# Redesigning a minibinder for a SUEL-type lectin domain

The target was a SUEL-type lectin domain-containing protein from Poeciliinae.

Target sequence: PERKHPTVACEGSVAQLRCDKGEVIHVTSATYGRSDQKTCIAGRPANQISNIHCSSSSDKVDHRCNGKRHCNIRASNSMFGDPCVGTYKYLEVDYICYGE

Starting binder sequence: LSAKQRRAIRRILRRTRRKLIKRGYGKNAAQYLNEVGLDAMDEEDFVDFLEHEGFSTDVDAAKALFDMLAKNQPKLTSASSNRILRRLGLPPQ

Folding the sequences together gives this model.
Amino acid sequence: PERKHPTVACEGSVAQLRCDKGEVIHVTSATYGRSDQKTCIAGRPANQISNIHCSSSSDKVDHRCNGKRHCNIRASNSMFGDPCVGTYKYLEVDYICYGE
Amino acid sequence: LSAKQRRAIRRILRRTRRKLIKRGYGKNAAQYLNEVGLDAMDEEDFVDFLEHEGFSTDVDAAKALFDMLAKNQPKLTSASSNRILRRLGLPPQ
């Protein structure tokens, strides 16, 4: 059975996807935005975390990371676009590692 | 660094520059390096990155380049991005 790997990177940080030797990444979902007030909130004023209807799915993580053993992706507006200006965002990636 | 290692590193840098320019990153190489999280790469990440991007399969040269850029740190840093951009002859951040 495939191991599931949830990964969260707050805006400005790097999401690091890693598989063991002999396995490669398959991204199953990637979203950039904010869908709750509990993730990536430390030190943020309320007006930056109040919009929880801020989400975009992206195939950019798939395109960059699928088939690689290691992949780094910055959670940034330049990479994903900005689905909601003024909201502190995060990237959520779910991926599996499978044998090559 | 030995003369052999310097030549191998120059080959990596020349190929990397050529490929980045061909892919449209001649003016935006700093943004590309930021997006791929260069400043979070340890040595193994960097070797894999060069291979996956088609910049080099020469592991020994890649490790030597990593050592030059990392300056005794276990991971590359934001300063490493400007060091490699300078050596590539591409605009810094």

All complexes described here were modeled, and every binding outcome was predicted from them rather than measured.

## 1. D42G/D48V/E53K

Made on the starting binder, which served as the first template, D42G/D48V/E53K was computed to be strongly unfavorable. In the template, Asp42 in a loop and Glu53 in helix 3 formed salt bridges with target Arg18 and Lys68, respectively, while binder Asp48 hydrogen-bonded to target His70. The variant could not be placed reliably on the target. Removing acids and adding a lysine opposite a basic surface probably spoiled the charge match.

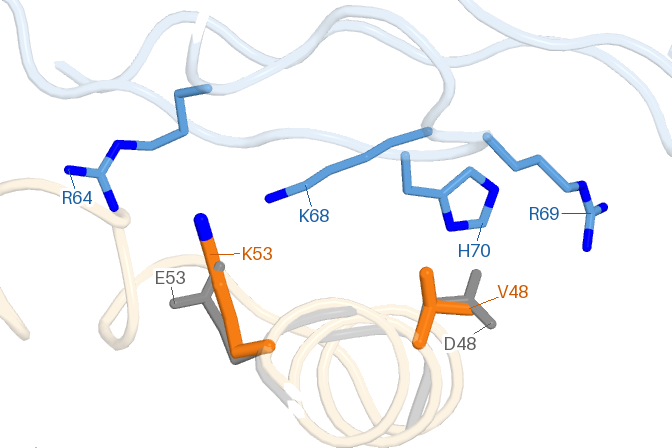
D48V and E53K laid onto the template's pose near target Arg64, Lys68, Arg69 and His70, with old side chains gray, new ones orange and target residues blue. In every panel, a dashed line is a polar contact in that particular model; the discussion ignores those that don't recur across predictions.

## 2. D39E/E53N

The pair D39E/E53N was also computed to be highly unfavorable. Binder Asp39, in the loop between helices 2 and 3, had formed a salt bridge with target Arg74. Glutamate kept that charge on a longer side chain, while asparagine removed the charge facing target Lys68. With no dependable model of the complex, either replacement could have been responsible.

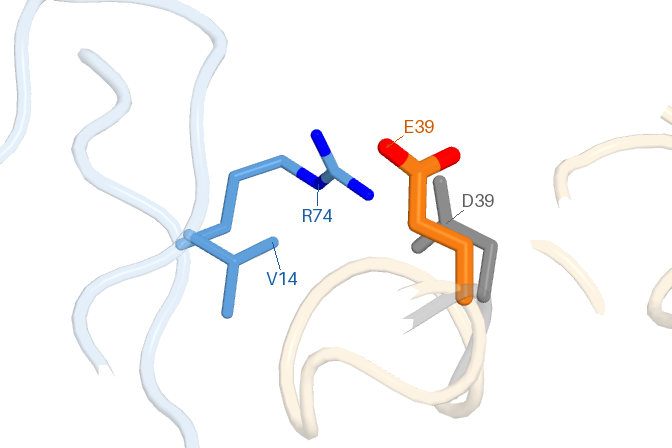
D39E beside target Val14 and Arg74.

## 3. D39I/A40F/K75A

For the loop replacements D39I/A40F/K75A, the computed effect was very unfavorable, and the binding geometry was uncertain. Isoleucine could not pair with target Arg74, and phenylalanine may have been too bulky where binder Ala40 had rested against target Val14. Binder Lys75 had only grazed target Gln16, making it a less obvious cause.

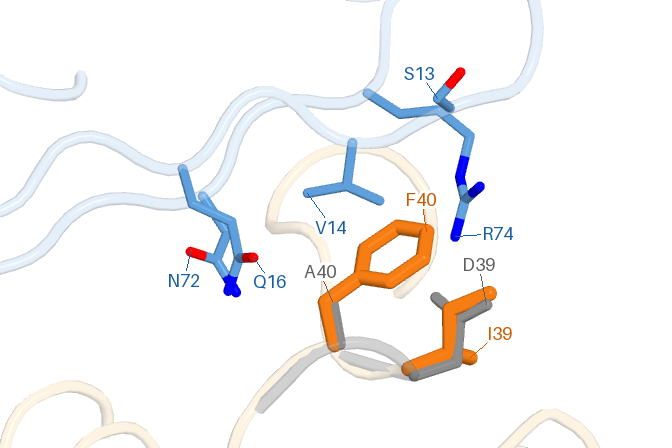
A40F and D39I overlaid on the template's pose, with target Val14, Gln16, Asn72 and Arg74.

## 4. D39N/D42E/E44Q

Combining D39N/D42E/E44Q was computed to be strongly unfavorable and gave no trustworthy complex. Binder Asp39 and Glu44, the latter in helix 3, had formed salt bridges with target Arg74 and Arg69. Their amides preserved shape but not charge, while D42E lengthened the acid facing target Arg18. Replacements that looked conservative thus probably weakened the electrostatic fit.

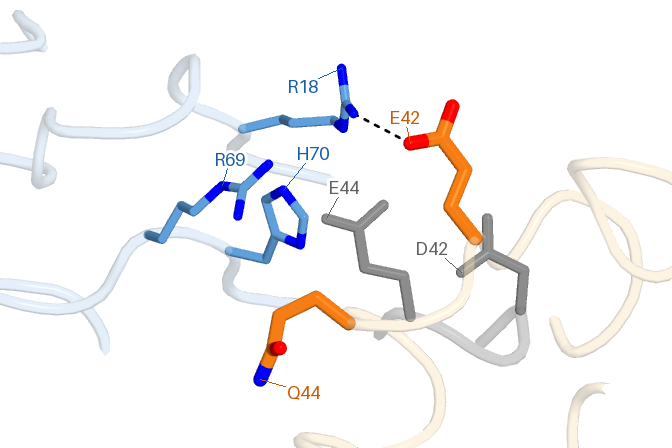
E44Q and D42E near target Arg18, Arg69 and His70.

## 5. K27G/L38F/D39E

The variant K27G/L38F/D39E came out as highly unfavorable in the computation, with no clear docking arrangement. Binder loop residues Lys27 and Leu38 had made no persistent target contact, though replacing them might have altered the loops. Every variant that replaced binder Asp39 had fared badly, suggesting that both its charge and its length suited target Arg74, although it was never changed alone.

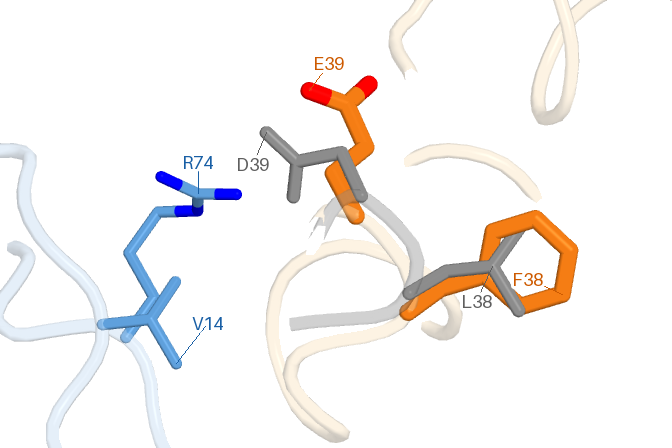
D39E and L38F superimposed on the template's pose near target Val14 and Arg74.

## 6. E35D/A40V/D45V

The variant E35D/A40V/D45V was computed to be favorable and became the template. In binder helix 2, Asp35 retained glutamate's backbone hydrogen bond to the backbone of target Arg74, its hydrogen bond to Ser78 and its packing against Met79. The shorter acid also gained a hydrogen bond to target Ser76.

Binder Val40 lay against target Val14 and Gln16, without the backbone hydrogen bond that alanine had made to Gln16. Binder Val45 exchanged a salt bridge with target Arg18 and a hydrogen bond to His70 for packing against that histidine. Added nonpolar contact may have outweighed the polar losses, but no single replacement could be credited.

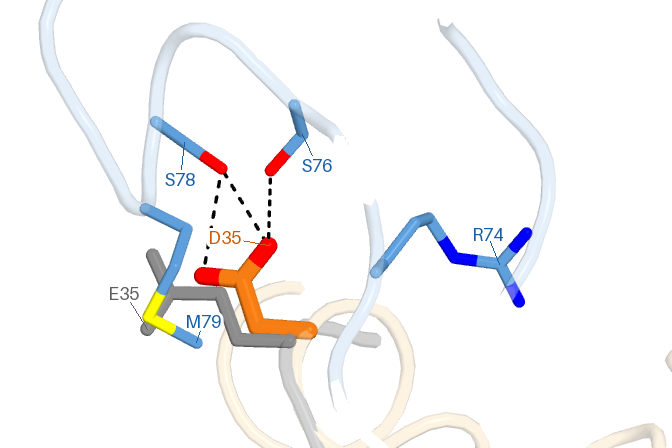
E35D among target Arg74, Ser76, Ser78 and Met79.

## 7. V36T/H52D

On this template, V36T/H52D was computed to be unfavorable. Binder Val36 in helix 2 had only brushed target Arg64 and Asn72, whereas threonine packed against Arg64. Binder Asp52 leaned on target Lys68 as histidine had, and binder Glu44 gained a salt bridge with target Arg18. These contacts did not explain the setback.

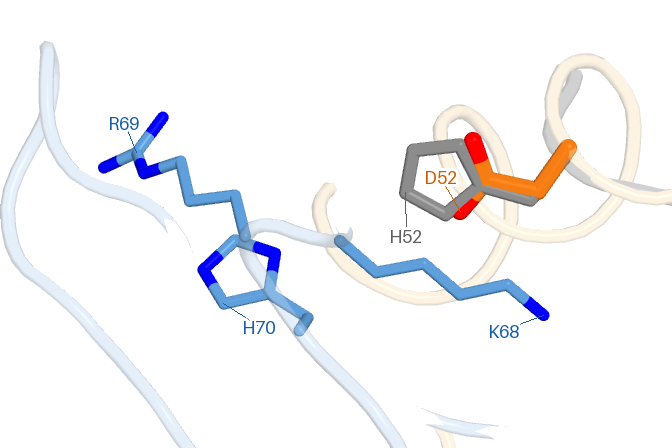
H52D near target Lys68, Arg69 and His70.

## 8. H52N/E53D

Introducing H52N/E53D in helix 3 had a favorable computed effect, and both replacements were carried forward. Binder Asn52 still rested against target Lys68, and binder Asp53 kept the salt bridges to target Arg64 and Lys68 that glutamate made in the template. The unchanged partners offered no clear explanation, though a shorter acid may have sacrificed less flexibility on pairing.

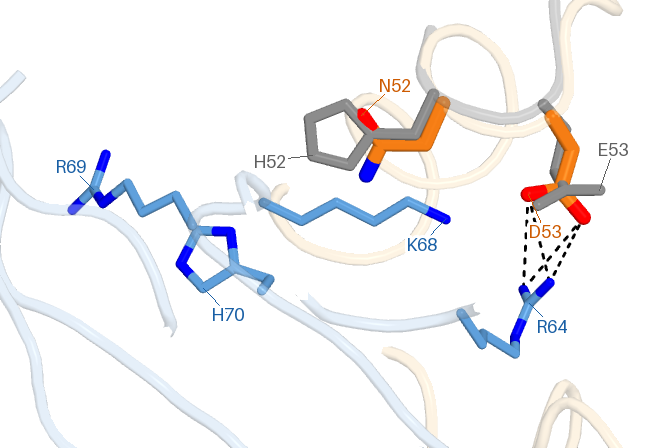
E53D and H52N facing target Arg64, Lys68, Arg69 and His70.

## 9. D35Y/V36H

In helix 2, D35Y/V36H was computed to be unfavorable. Binder Tyr35 preserved the backbone hydrogen bond with target Arg74 and lay against Ser78 and Met79, but lost aspartate's hydrogen bonds to Ser76 and Ser78. Binder His36 added a hydrogen bond to target Arg64. A compact carboxylate plausibly suited the serines better than an aromatic ring, although the histidine may also have carried a cost.

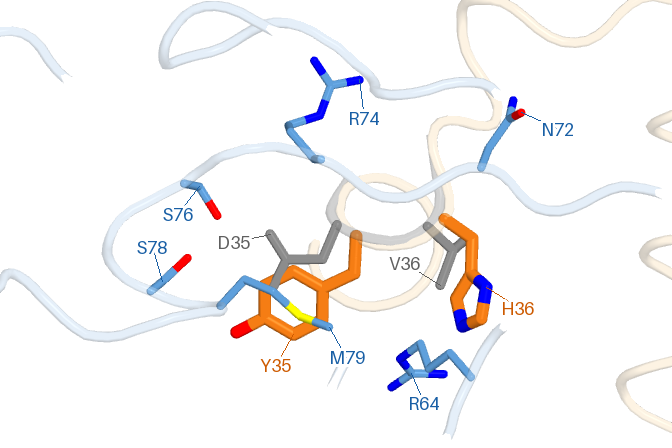
D35Y and V36H with target Arg64, Arg74, Ser76, Ser78 and Met79.

## 10. V40T/D53E

The computation rated V40T/D53E unfavorable. Binder Thr40 stayed against target Val14 and gained a hydrogen bond to target Asn72, but the backbone of binder Gly37 lost its own bond to that residue. Binder Glu53 paired with target Arg64 and no longer with Lys68. The new hydroxyl may simply have competed with an existing interaction.

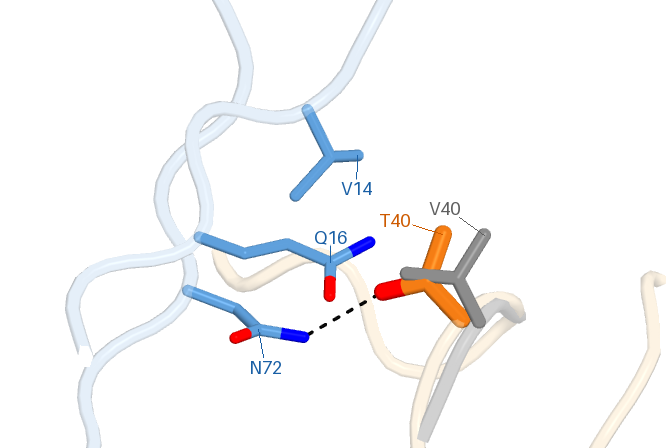
V40T beside target Val14, Gln16 and Asn72.

## 11. Q31V/V40I/D53E

Together, Q31V/V40I/D53E were computed to be roughly neutral, so the template was retained. Binder Gln31 in helix 2 had hydrogen-bonded to and packed against target Ser78, which valine scarcely reached. Binder Ile40 extended its packing from target Val14 to Gln16, and binder Glu53 maintained the salt bridges with target Arg64 and Lys68. A loss at one position may have offset a gain at another.

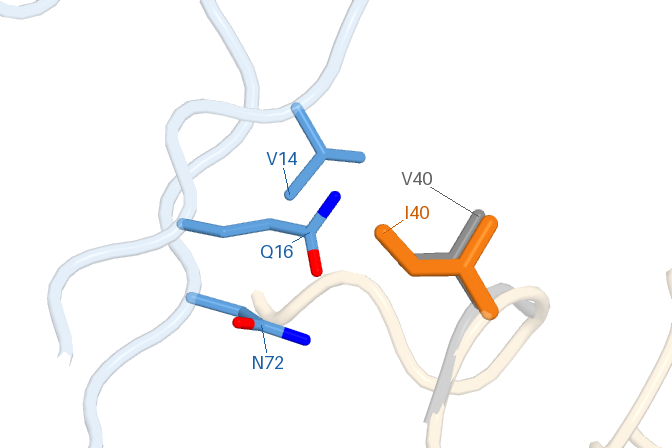
V40I next to target Val14, Gln16 and Asn72.

## 12. Y32W/N34A

The helix 2 pair Y32W/N34A was computed to be favorable and joined the template. Binder Tyr32 had lacked a lasting target contact, and tryptophan only skimmed target Arg64. Binder Ala34 kept the backbone hydrogen bond to target Arg74 while giving up asparagine's additional hydrogen bond and packing there. Binder Asp53 also lost its salt bridge with target Lys68. Contacts therefore did not account for the gain, though alanine's preference for helices might have contributed.

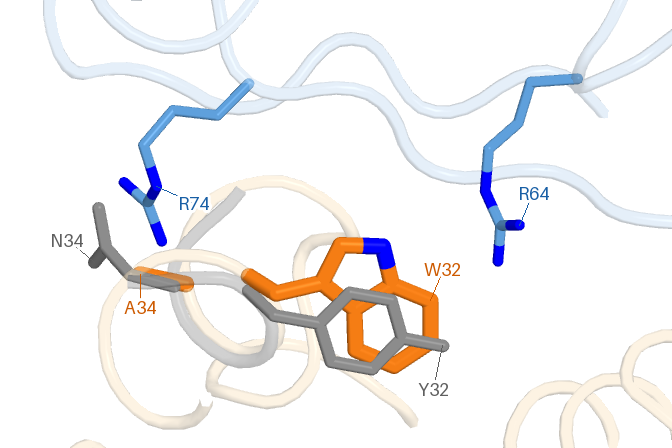
N34A and Y32W near target Arg64 and Arg74.

## 13. A34D/V36T

With A34D/V36T, the computed outcome was strongly unfavorable. Binder Asp34 added packing and a salt bridge to target Arg74, while binder Thr36 made only glancing contact with target Arg64 and Asn72, in place of valine's packing against Arg64. Aspartate tends to destabilize helices, and binder Asp39 already paired with the same arginine, so the extra acid may have cost more than it supplied. The looser contact at position 36 could also have mattered.

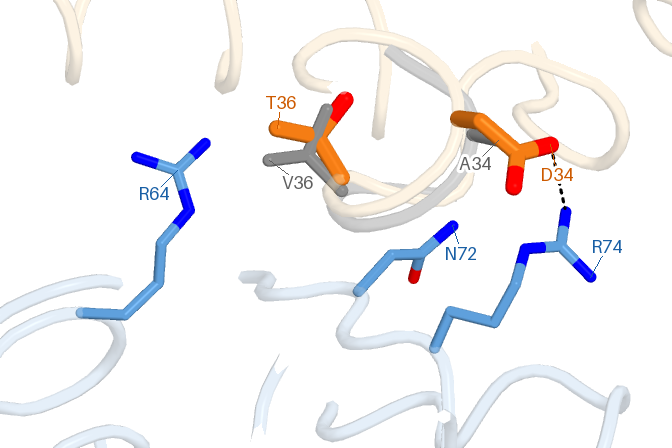
A34D and V36T with target Arg64, Asn72 and Arg74.

## 14. D42W/V45H

D42W/V45H was computed to be very unfavorable, leaving the binder's placement unresolved. In the template, Asp42 made only marginal contact with target Arg18, and binder Val45 sat against target His70. The larger rings may have crowded this region, and removing the acid may have reduced attraction to the basic surface.

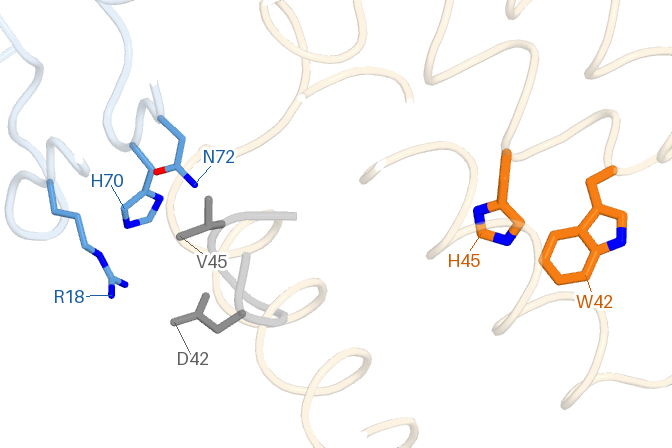
V45H and D42W laid onto the template's pose near target Arg18, His70 and Asn72.

## 15. A34E/S56G

For A34E/S56G, the computed result was unfavorable. Binder Glu34 retained the backbone hydrogen bond to target Arg74 and packed against it without a salt bridge. Binder loop position 56 had no consistent target contact before or after. Extra contact from position 34 again accompanied a poorer result, although glycine's flexibility could have played a part.

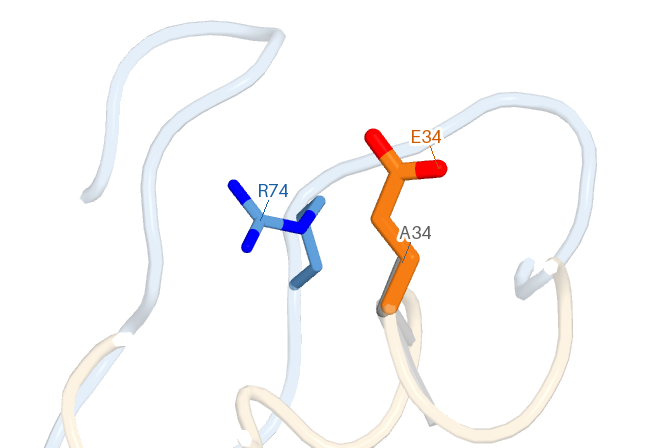
A34E beside target Arg74.

## 16. V40I/N52I

The replacements V40I/N52I were computed to be highly unfavorable, and no reliable bound arrangement emerged. Binder Val40 had contacted target Val14, and binder Asn52 had contacted target Lys68. Because Ile40 had appeared in a neutral variant, suspicion fell more on Ile52, a branched nonpolar residue beside a charged patch. That earlier variant had a different template and other replacements, so the inference was tentative.

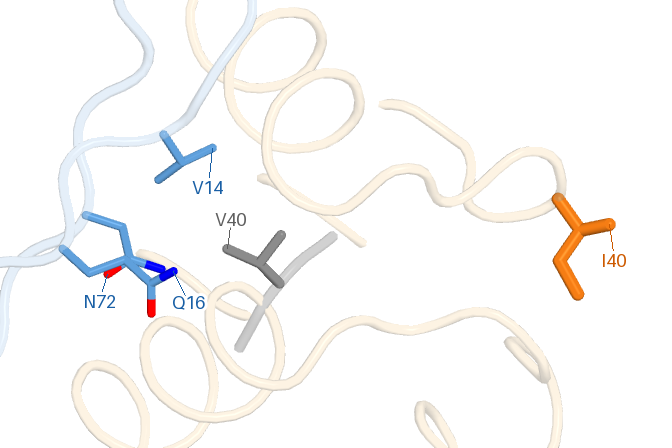
V40I overlaid on the template's pose with target Val14, Gln16 and Asn72.

## 17. Q31G/D53E

Q31G/D53E was computed to be unfavorable. Binder Gly31 lost glutamine's hydrogen bond and packing with target Ser78. Binder Glu53 reached target Lys68 as well as Arg64, and binder Asp48 gained a hydrogen bond to the backbone of target His70. Since Val31 had also lost the serine hydrogen bond in a neutral variant, glycine may have carried a further cost by loosening helix 2.

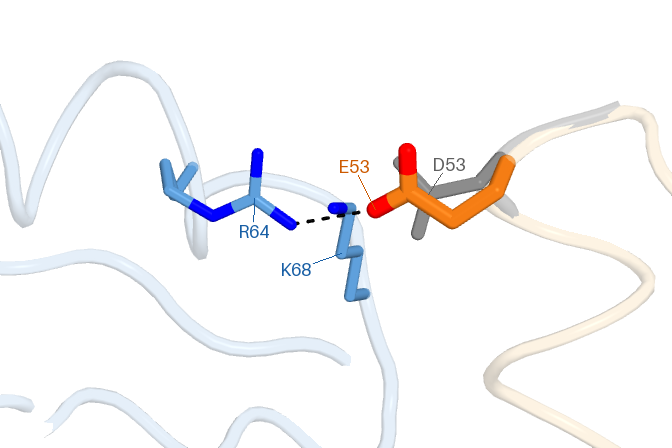
D53E facing target Arg64 and Lys68.

## The resulting design and its lessons

The best design was variant 12, which carried Y32W/N34A/E35D/A40V/D45V/H52N/E53D. It was computed to be far more favorable than the starting binder, and its interface was modeled with confidence.

Final binder sequence: LSAKQRRAIRRILRRTRRKLIKRGYGKNAAQWLADVGLDVMDEEVFVDFLENDGFSTDVDAAKALFDMLAKNQPKLTSASSNRILRRLGLPPQ

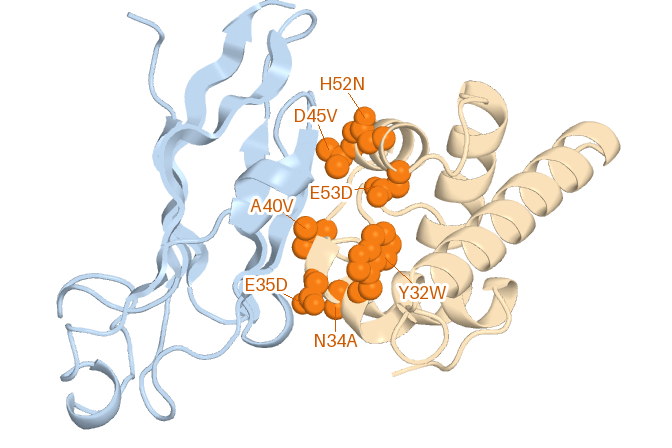
The whole final complex, with the target pale blue, the binder pale orange and side chains that differ from the start as orange spheres.

The predictions favored a binder that met this target's basic surface with well-placed acids: Asp39 at target Arg74, Glu44 at target Arg69 and Asp53 at target Arg64. Hydrogen bonds joined binder Asp48 to target His70, binder Asp35 to target Ser76 and Ser78, and binder Gln31 to target Ser78. The binder's backbone also carried the interface, engaging target Arg74 from positions 34 and 35 and target Asn72 from Gly37.

Between these polar anchors, the predictions favored compact side chains. Binder valines 36, 40 and 45 lay against target Arg64, Val14 and His70, respectively, and binder Asn52 lay against target Lys68. Binder Ala34 was favored in combination with Trp32.

The predictions argued against replacing binder Asp39 or Asp42, stripping several acids at once, placing rings at binder positions 35, 36, 40 or 45, or introducing threonine at 36 or 40, an acid at 34 or glycine at 31. Because replacements always came in groups, these preferences remained inferences. Overall, short acids and modest packing residues fared best in the models, and an added salt bridge or hydrogen bond did not ensure better predicted binding.